# Designing a nanobody against lactoylglutathione lyase

Target, lactoylglutathione lyase: MKPFLEHLNITSTDVDETIRFLLTAMPEFKIRGEGGGEKAQRWVHVGTDESYLCIEDRGATKKGPHKPYVHPGMNHMGFVVSDAKALAKRMKNAGYKQGATYIDHPHRHRYYFLDHDENEYEFIQYFSEKPKERNEY

Starting nanobody, numbered sequentially like the target: EVQLVESGGGLVQPGGSLRLSCTASGMKSGINFRGWYRQAPGNQRELAATISSYGRTTYADSVKGRFTISRDKNTVYLQMNSLKPEDTAVYYCHLLLVRRNEPSKDYWGQGTQVTVSS

Computed backbone of the complex, before any changes:
Amino acid sequence: MKPFLEHLNITSTDVDETIRFLLTAMPEFKIRGEGGGEKAQRWVHVGTDESYLCIEDRGATKKGPHKPYVHPGMNHMGFVVSDAKALAKRMKNAGYKQGATYIDHPHRHRYYFLDHDENEYEFIQYFSEKPKERNEY
Amino acid sequence: EVQLVESGGGLVQPGGSLRLSCTASGMKSGINFRGWYRQAPGNQRELAATISSYGRTTYADSVKGRFTISRDKNTVYLQMNSLKPEDTAVYYCHLLLVRRNEPSKDYWGQGTQVTVSS
Repeated sequence: MKPFLEHLNITSTDVDETIRFLLTAMPEFKIRGEGGGEKAQRWVHVGTDESYLCIEDRGATKKGPHKPYVHPGMNHMGFVVSDAKALAKRMKNAGYKQGATYIDHPHRHRYYFLDHDENEYEFIQYFSEKPKERNEY
Repeated sequence: EVQLVESGGGLVQPGGSLRLSCTASGMKSGINFRGWYRQAPGNQRELAATISSYGRTTYADSVKGRFTISRDKNTVYLQMNSLKPEDTAVYYCHLLLVRRNEPSKDYWGQGTQVTVSS
């Protein structure tokens, strides 16, 4: 078995709102599991059978001071999707903040959106199955 | 199944108020996200307000401070104050239902017309 990125674990100020963000963007994702609740740290796994985000309530009511691309740590999370333009339209109509958009590359289009905690997500559609074309810079 | 029934639309003068209601029936257990979208003639349907399971609300910039969303059991309300002609639209109640090990499902009401005109 080859290693692969199976999950990320993030803290959210509102677990339900993070779920809404993810499922609005990627309706193919599902809840894989959940636990905790009113008297324990709530956690939810959202993704596919192969990979997921673990979203946790740790009692935070506001995002911390970390700023992507400024402070050490995570800048964004990337997801491959089948129709990035349709995704972007759904996200805009649902009121999510749009970040950068890069649609001039011949083999991929990339759309960025921010969730309510200002985490940045990159959604990528590829138009080639050839590694050299998919990875062209 | 899930059925969403809106009420409370109508004709109102600028500066007036309306209260929309949306009652859900046939719901199964699961995480749910309730809200209101609106669609003016010639435009795409866009979010007006949402309310999460924990009561966190989100509003479109164009309605902030004028609209208030709330929920009580199976019913979601949208209080619309200081209405403007640009608020004229069909308002759709929305439910995103999330159940374990299943793709999420969107449900929409039939829409209720809100017209703001003198």

Nothing here is measured: all structures and effects on binding are a model's predictions.

## Round 1

Q: In the binder's CDR3, V98 rests against target L23 and I31. What does V98->I do?

A: Predicted affinity decreases. The longer side chain also reaches target I19, but binder F33 loses that residue, and framework Y37 and Q44 lose target A94 and K89. These losses may outweigh the new contacts, which include binder I31 with target D16. The starting design remains the running best.

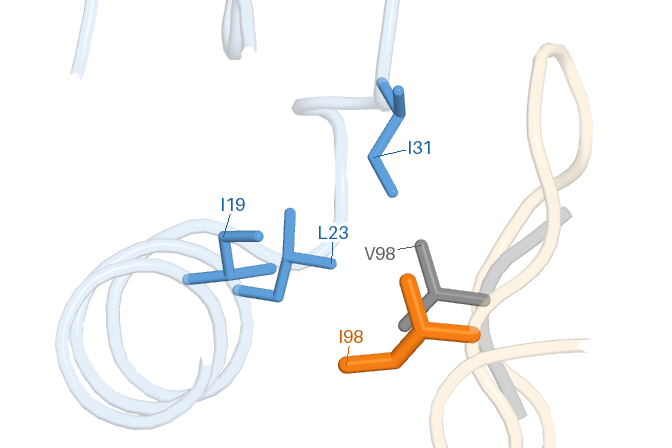
V98->I beside target I19, L23 and I31, with the old side chain gray, the new one orange and target residues blue. Dashes in these pictures mark polar contacts in a single prediction; the description keeps to bonds found in a majority of the models.

## Round 2

Q: Binder F33, in CDR1, lies against D16, I19 and R20 of a target helix. How does F33->M fare together with V98->I?

A: The pair brings a large predicted loss, and the binder can no longer be placed reliably. Since V98->I alone costs less, flexible methionine seems a poor substitute for the broad aromatic ring. Neither mutation is kept.

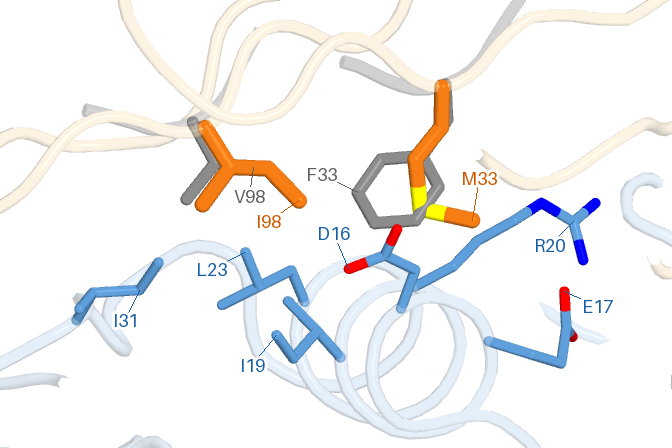
F33->M and V98->I near target D16, I19, R20, L23 and I31.

## Round 3

Q: Binder L96, in CDR3, only grazes target R20 and T24. What happens when L96->F accompanies V98->I?

A: Computed binding goes up. F96 settles against target R20 and L23, while I98 contacts target I19, L23 and I31. V98->I alone is unfavorable, so the credit goes to phenylalanine in this setting, probably because its ring covers helix surface that leucine hardly reaches. Both mutations enter the running best.

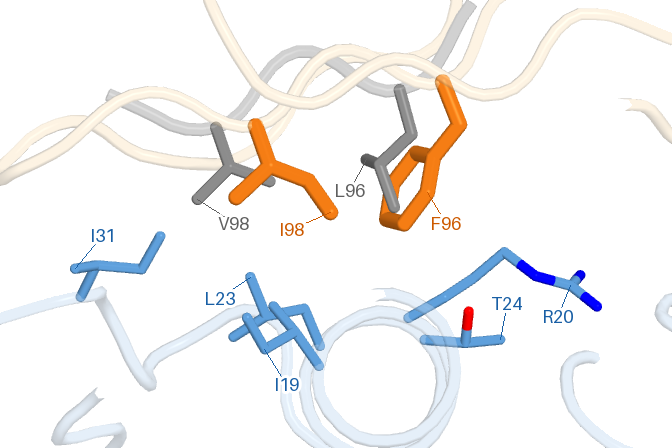
L96->F and V98->I with target I19, R20, L23, T24 and I31.

## Round 4

Q: In CDR3, binder F96 contacts target R20 and L23, and R100 leans on target I31. What follows from F96->L with R100->L?

A: Predicted affinity decreases sharply, and the pair is dropped. L100 touches target I31 and G33, but L96 merely brushes R20, and binder Q44 loses its hydrogen bond to target N93. Given round 3, removing the ring is the likelier cause.

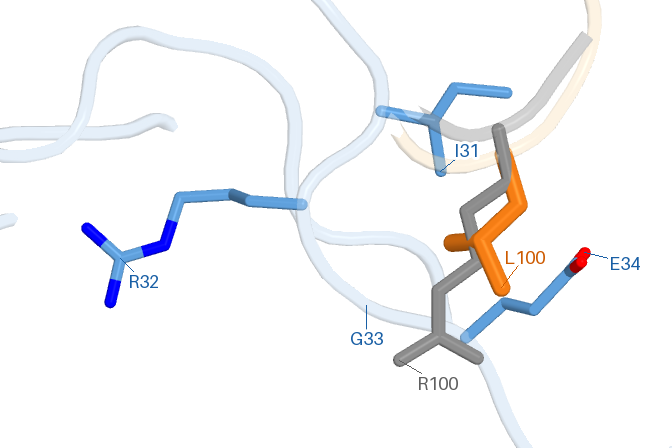
R100->L beside target I31, R32, G33 and E34.

## Round 5

Q: Binder I31, in CDR1, touches target D16. What is the effect of I31->L plus F96->V, at the ring contacting target R20 and L23?

A: The combination is computed to be highly unfavorable and is set aside. No dependable binding geometry emerges. Valine is probably too short to replace the ring, although the mutation at binder position 31 may also contribute.

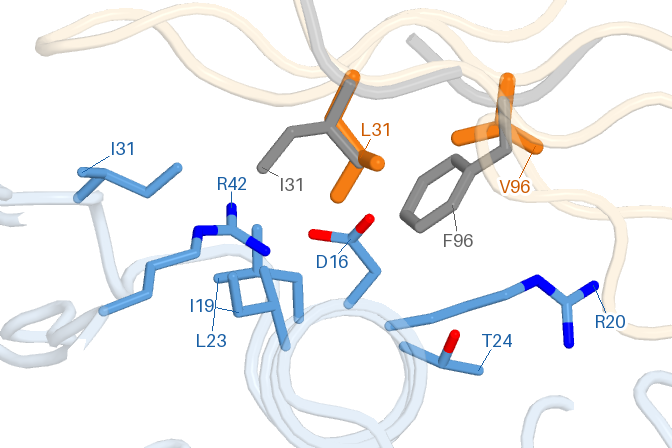
I31->L and F96->V near target D16, R20 and L23.

## Round 6

Q: Binder F33 now contacts target D16 and R20, and I98 meets target I19, L23 and I31. How do F33->L and I98->L fare?

A: Computed binding goes down steeply, leaving the running best unchanged. The modelled complex is too uncertain to show new contacts. Both positions stay hydrophobic, which suggests that shape matters at one or both.

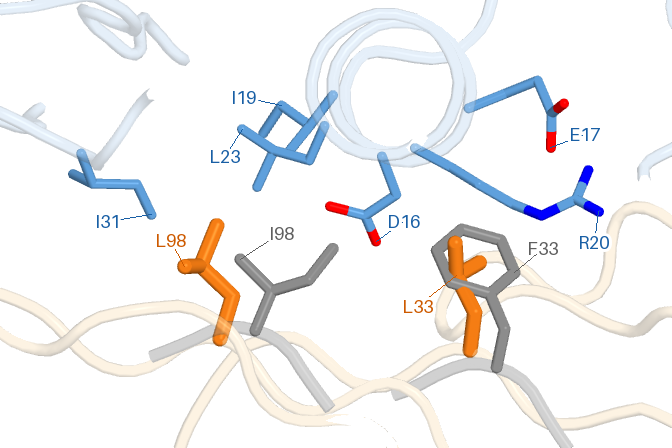
F33->L and I98->L near target D16, I19, R20, L23 and I31.

## Round 7

Q: Binder R56, in CDR2, forms a salt bridge with target D14. What if R56->Y is paired with I98->L at the hydrophobic patch of target I19, L23 and I31?

A: This is predicted to be very damaging and is discarded. The binder's placement is unresolved. Tyrosine cannot form the salt bridge, but I98->L recurs from round 6, so its different branching is also a suspect.

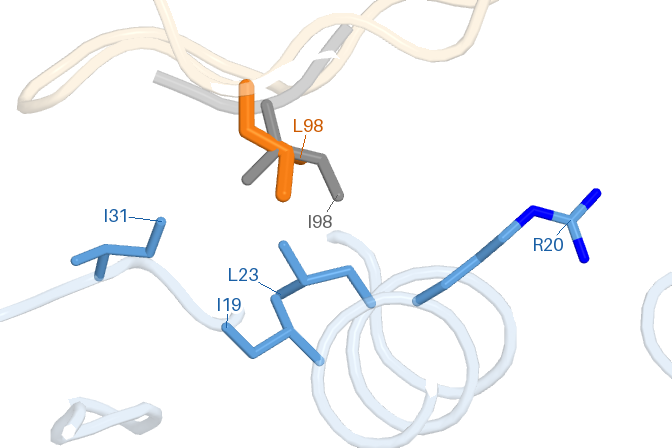
I98->L beside target I19, R20, L23 and I31.

## Round 8

Q: Binder Y54 (CDR2) skims target D16, S104 (CDR3) skims target L23, and I98 sits on the hydrophobic patch. What do Y54->H, I98->R and S104->P do together?

A: They give a large predicted loss, with no trustworthy arrangement of the complex, and are not retained. Placing charged arginine against hydrophobic side chains is a plausible cause, but the three effects cannot be separated.

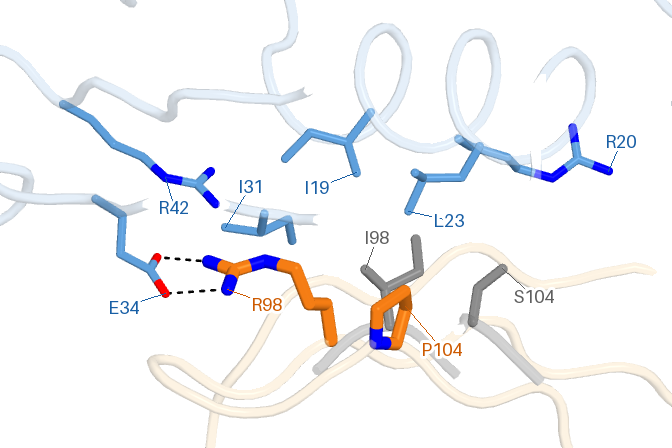
I98->R and S104->P near target I19, R20, L23 and I31.

## Round 9

Q: Binder I31 rests on target D16. What does I31->E do alone?

A: Predicted affinity decreases greatly, so isoleucine stays. The model cannot settle on a docked position. Glutamate would replace a hydrophobic contact with a negative charge beside target D16, probably causing repulsion.

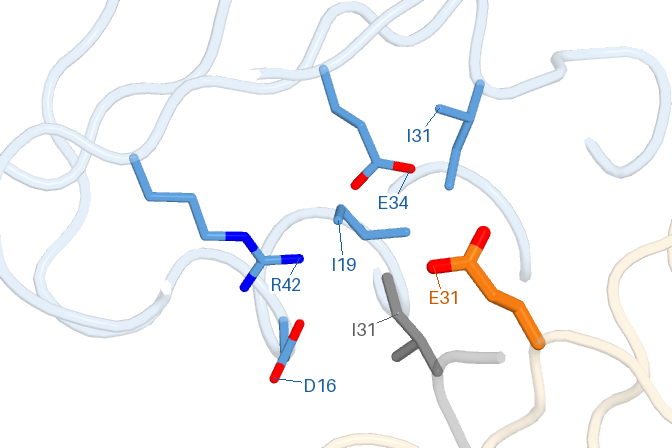
I31->E near target D16, I19, E34 and R42.

## Round 10

Q: Binder I31 and F33 both contact target D16, and F33 also meets R20. How does CDR1 respond to I31->M with F33->V?

A: Computed binding falls far below the running best, which stands. No reliable interface remains to inspect. Losing the ring may leave a gap against the helix, though methionine could share the blame.

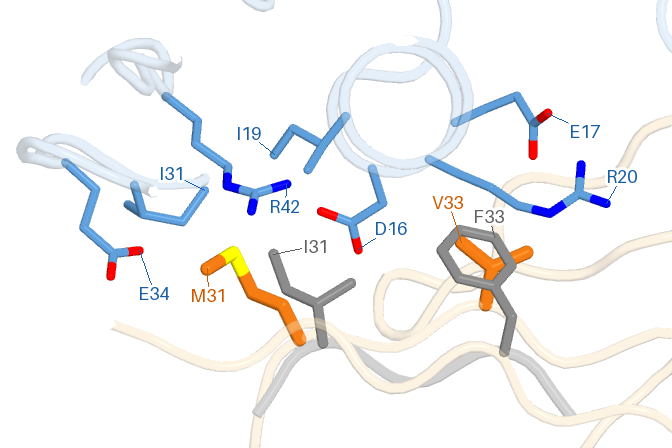
I31->M and F33->V near target D16, E17, I19 and R20.

## Round 11

Q: Binder P103, in CDR3, has no lasting contact with the target. What comes of P103->N?

A: The mutation is predicted to be advantageous and joins the running best. N103 lightly touches P27 and K30 in a target loop. Such faint contacts explain little, though removing proline's backbone constraint may let CDR3 sit more comfortably.

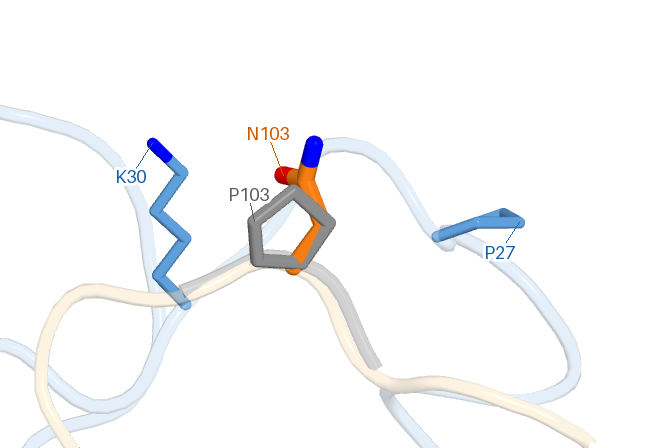
P103->N beside target P27 and K30.

## Round 12

Q: Binder R100 lies against target I31, and S104 against target L23. What results from R100->L with S104->P?

A: The result is a predicted gain, and both carry forward. L100 contacts target I31 and G33, while P104 spans target L23 and P27. Binder N103 now hydrogen-bonds to the backbone of target P27 and rests against K30.

Nonpolar side chains seem to suit this surface, and proline may steady the loop, though neither mutation is tested alone. Their success together suggests that their companions drive the losses in rounds 4 and 8.

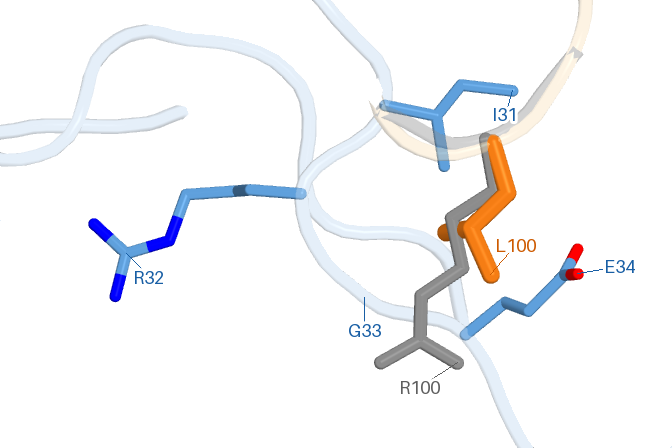
R100->L with target I31, R32, G33 and E34.

## Round 13

Q: Binder R34 (CDR1) and D106 (CDR3) make no consistent target contact, while R56 pairs with target D14. What do R34->I, R56->K and D106->N do?

A: Predicted affinity increases, and all three enter the running best. K56 only grazes target D14, without the salt bridge, and I34 and N106 still make no lasting contact. The contacts do not explain the gain.

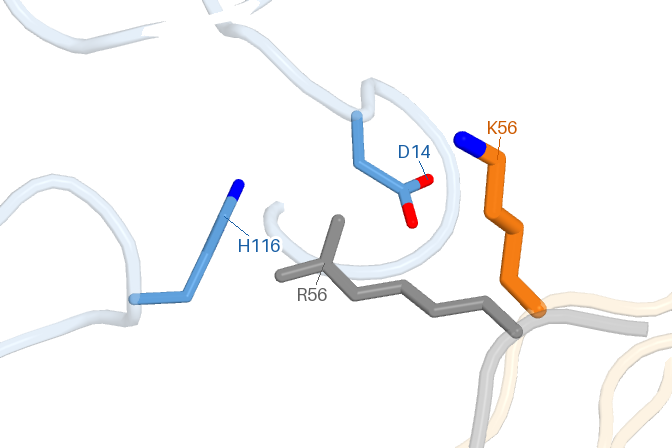
R56->K near target D14 and H116.

## Round 14

Q: Binder K56 makes only glancing contact with target D14. What does the reversal K56->R do?

A: It is predicted to be tolerated, with essentially no change, and K56 stays. The salt bridge returns but apparently adds little. The previous gain therefore probably comes from R34->I, D106->N or both, perhaps through the binder's own conformation.

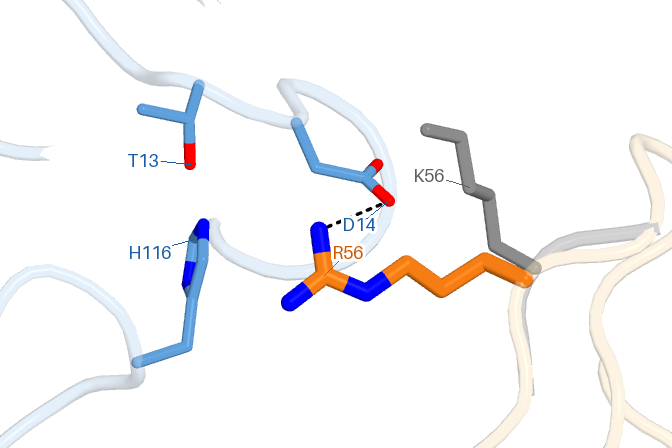
K56->R near target T13, D14 and H116.

## Round 15

Q: Binder F96 contacts target R20 and L23, and N101, in CDR3, shares a backbone hydrogen bond with target I31. How do F96->T and N101->D fare?

A: The pair is computed to be strongly unfavorable and is dropped. D101 preserves the backbone bond, but T96 loses steady contact. Binder I31 and I98 lose target D16 and I19, while binder S52 and Y54 pick up target D16 and R42. The missing ring probably lets the binder shift, although the added charge may matter too.

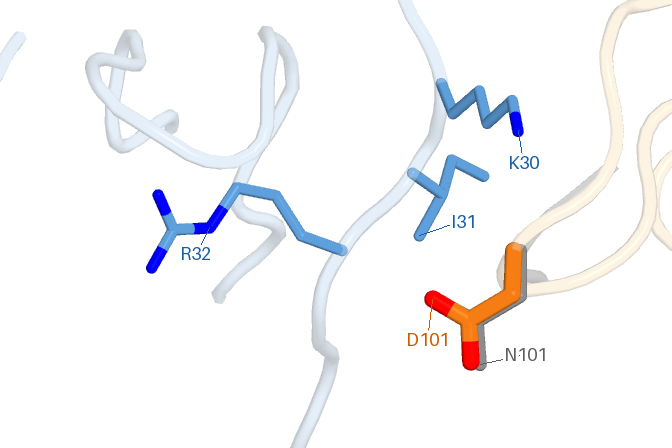
N101->D beside target K30, I31 and R32.

## Round 16

Q: Binder F33 lies on target D16 and R20, and N101 bonds to the backbone of target I31. What is the effect of F33->R with N101->A?

A: Computed binding goes down sharply, and neither is kept. The binding geometry becomes uncertain. Alanine can still make backbone bonds, so suspicion falls more on losing the ring and placing a positive charge near target R20.

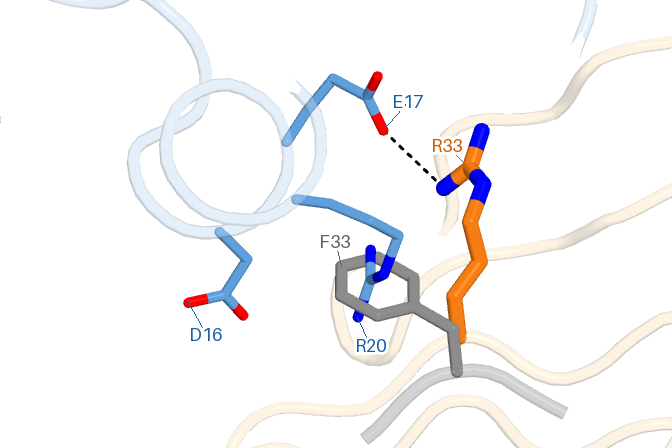
F33->R near target D16, E17 and R20.

## What the target wants from a binder

The best design overall comes from round 13 and carries R34->I, R56->K, L96->F, V98->I, R100->L, P103->N, S104->P and D106->N. Its predicted binding is far better than the starting design's, and its interface is modelled with confidence.

Final nanobody: EVQLVESGGGLVQPGGSLRLSCTASGMKSGINFIGWYRQAPGNQRELAATISSYGKTTYADSVKGRFTISRDKNTVYLQMNSLKPEDTAVYYCHLFLIRLNENPKNYWGQGTQVTVSS

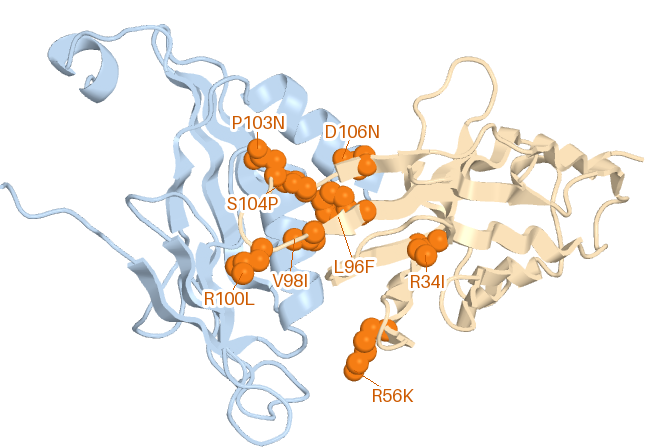
The final complex, with the target pale blue, the binder pale orange and side chains that differ from the start as orange spheres.

The predictions favor hydrophobic coverage of the target helix from D16 to L23 and of nearby target I31. Binder F96 has the clearest support, with its ring against target R20 and L23. Isoleucine at binder 98 works alongside that ring but is unfavorable without it. Binder I31 and F33 cover target D16 and R20, and every design replacing either loses heavily, although only I31->E is tested alone.

Further along CDR3, the predictions favor nonpolar L100 against target I31 to G33, paired with P104 against target L23 and P27. Binder N101 and N103 supply hydrogen bonds to the target backbone. In the framework, Y37, Q44 and L47 contact target N93 and A94. Position 56 accepts lysine or arginine, so its salt bridge appears optional.

The predictions argue against smaller side chains at binder 96, a negative charge at binder 31 and, less certainly, removing the ring at 33 or placing leucine or arginine at 98.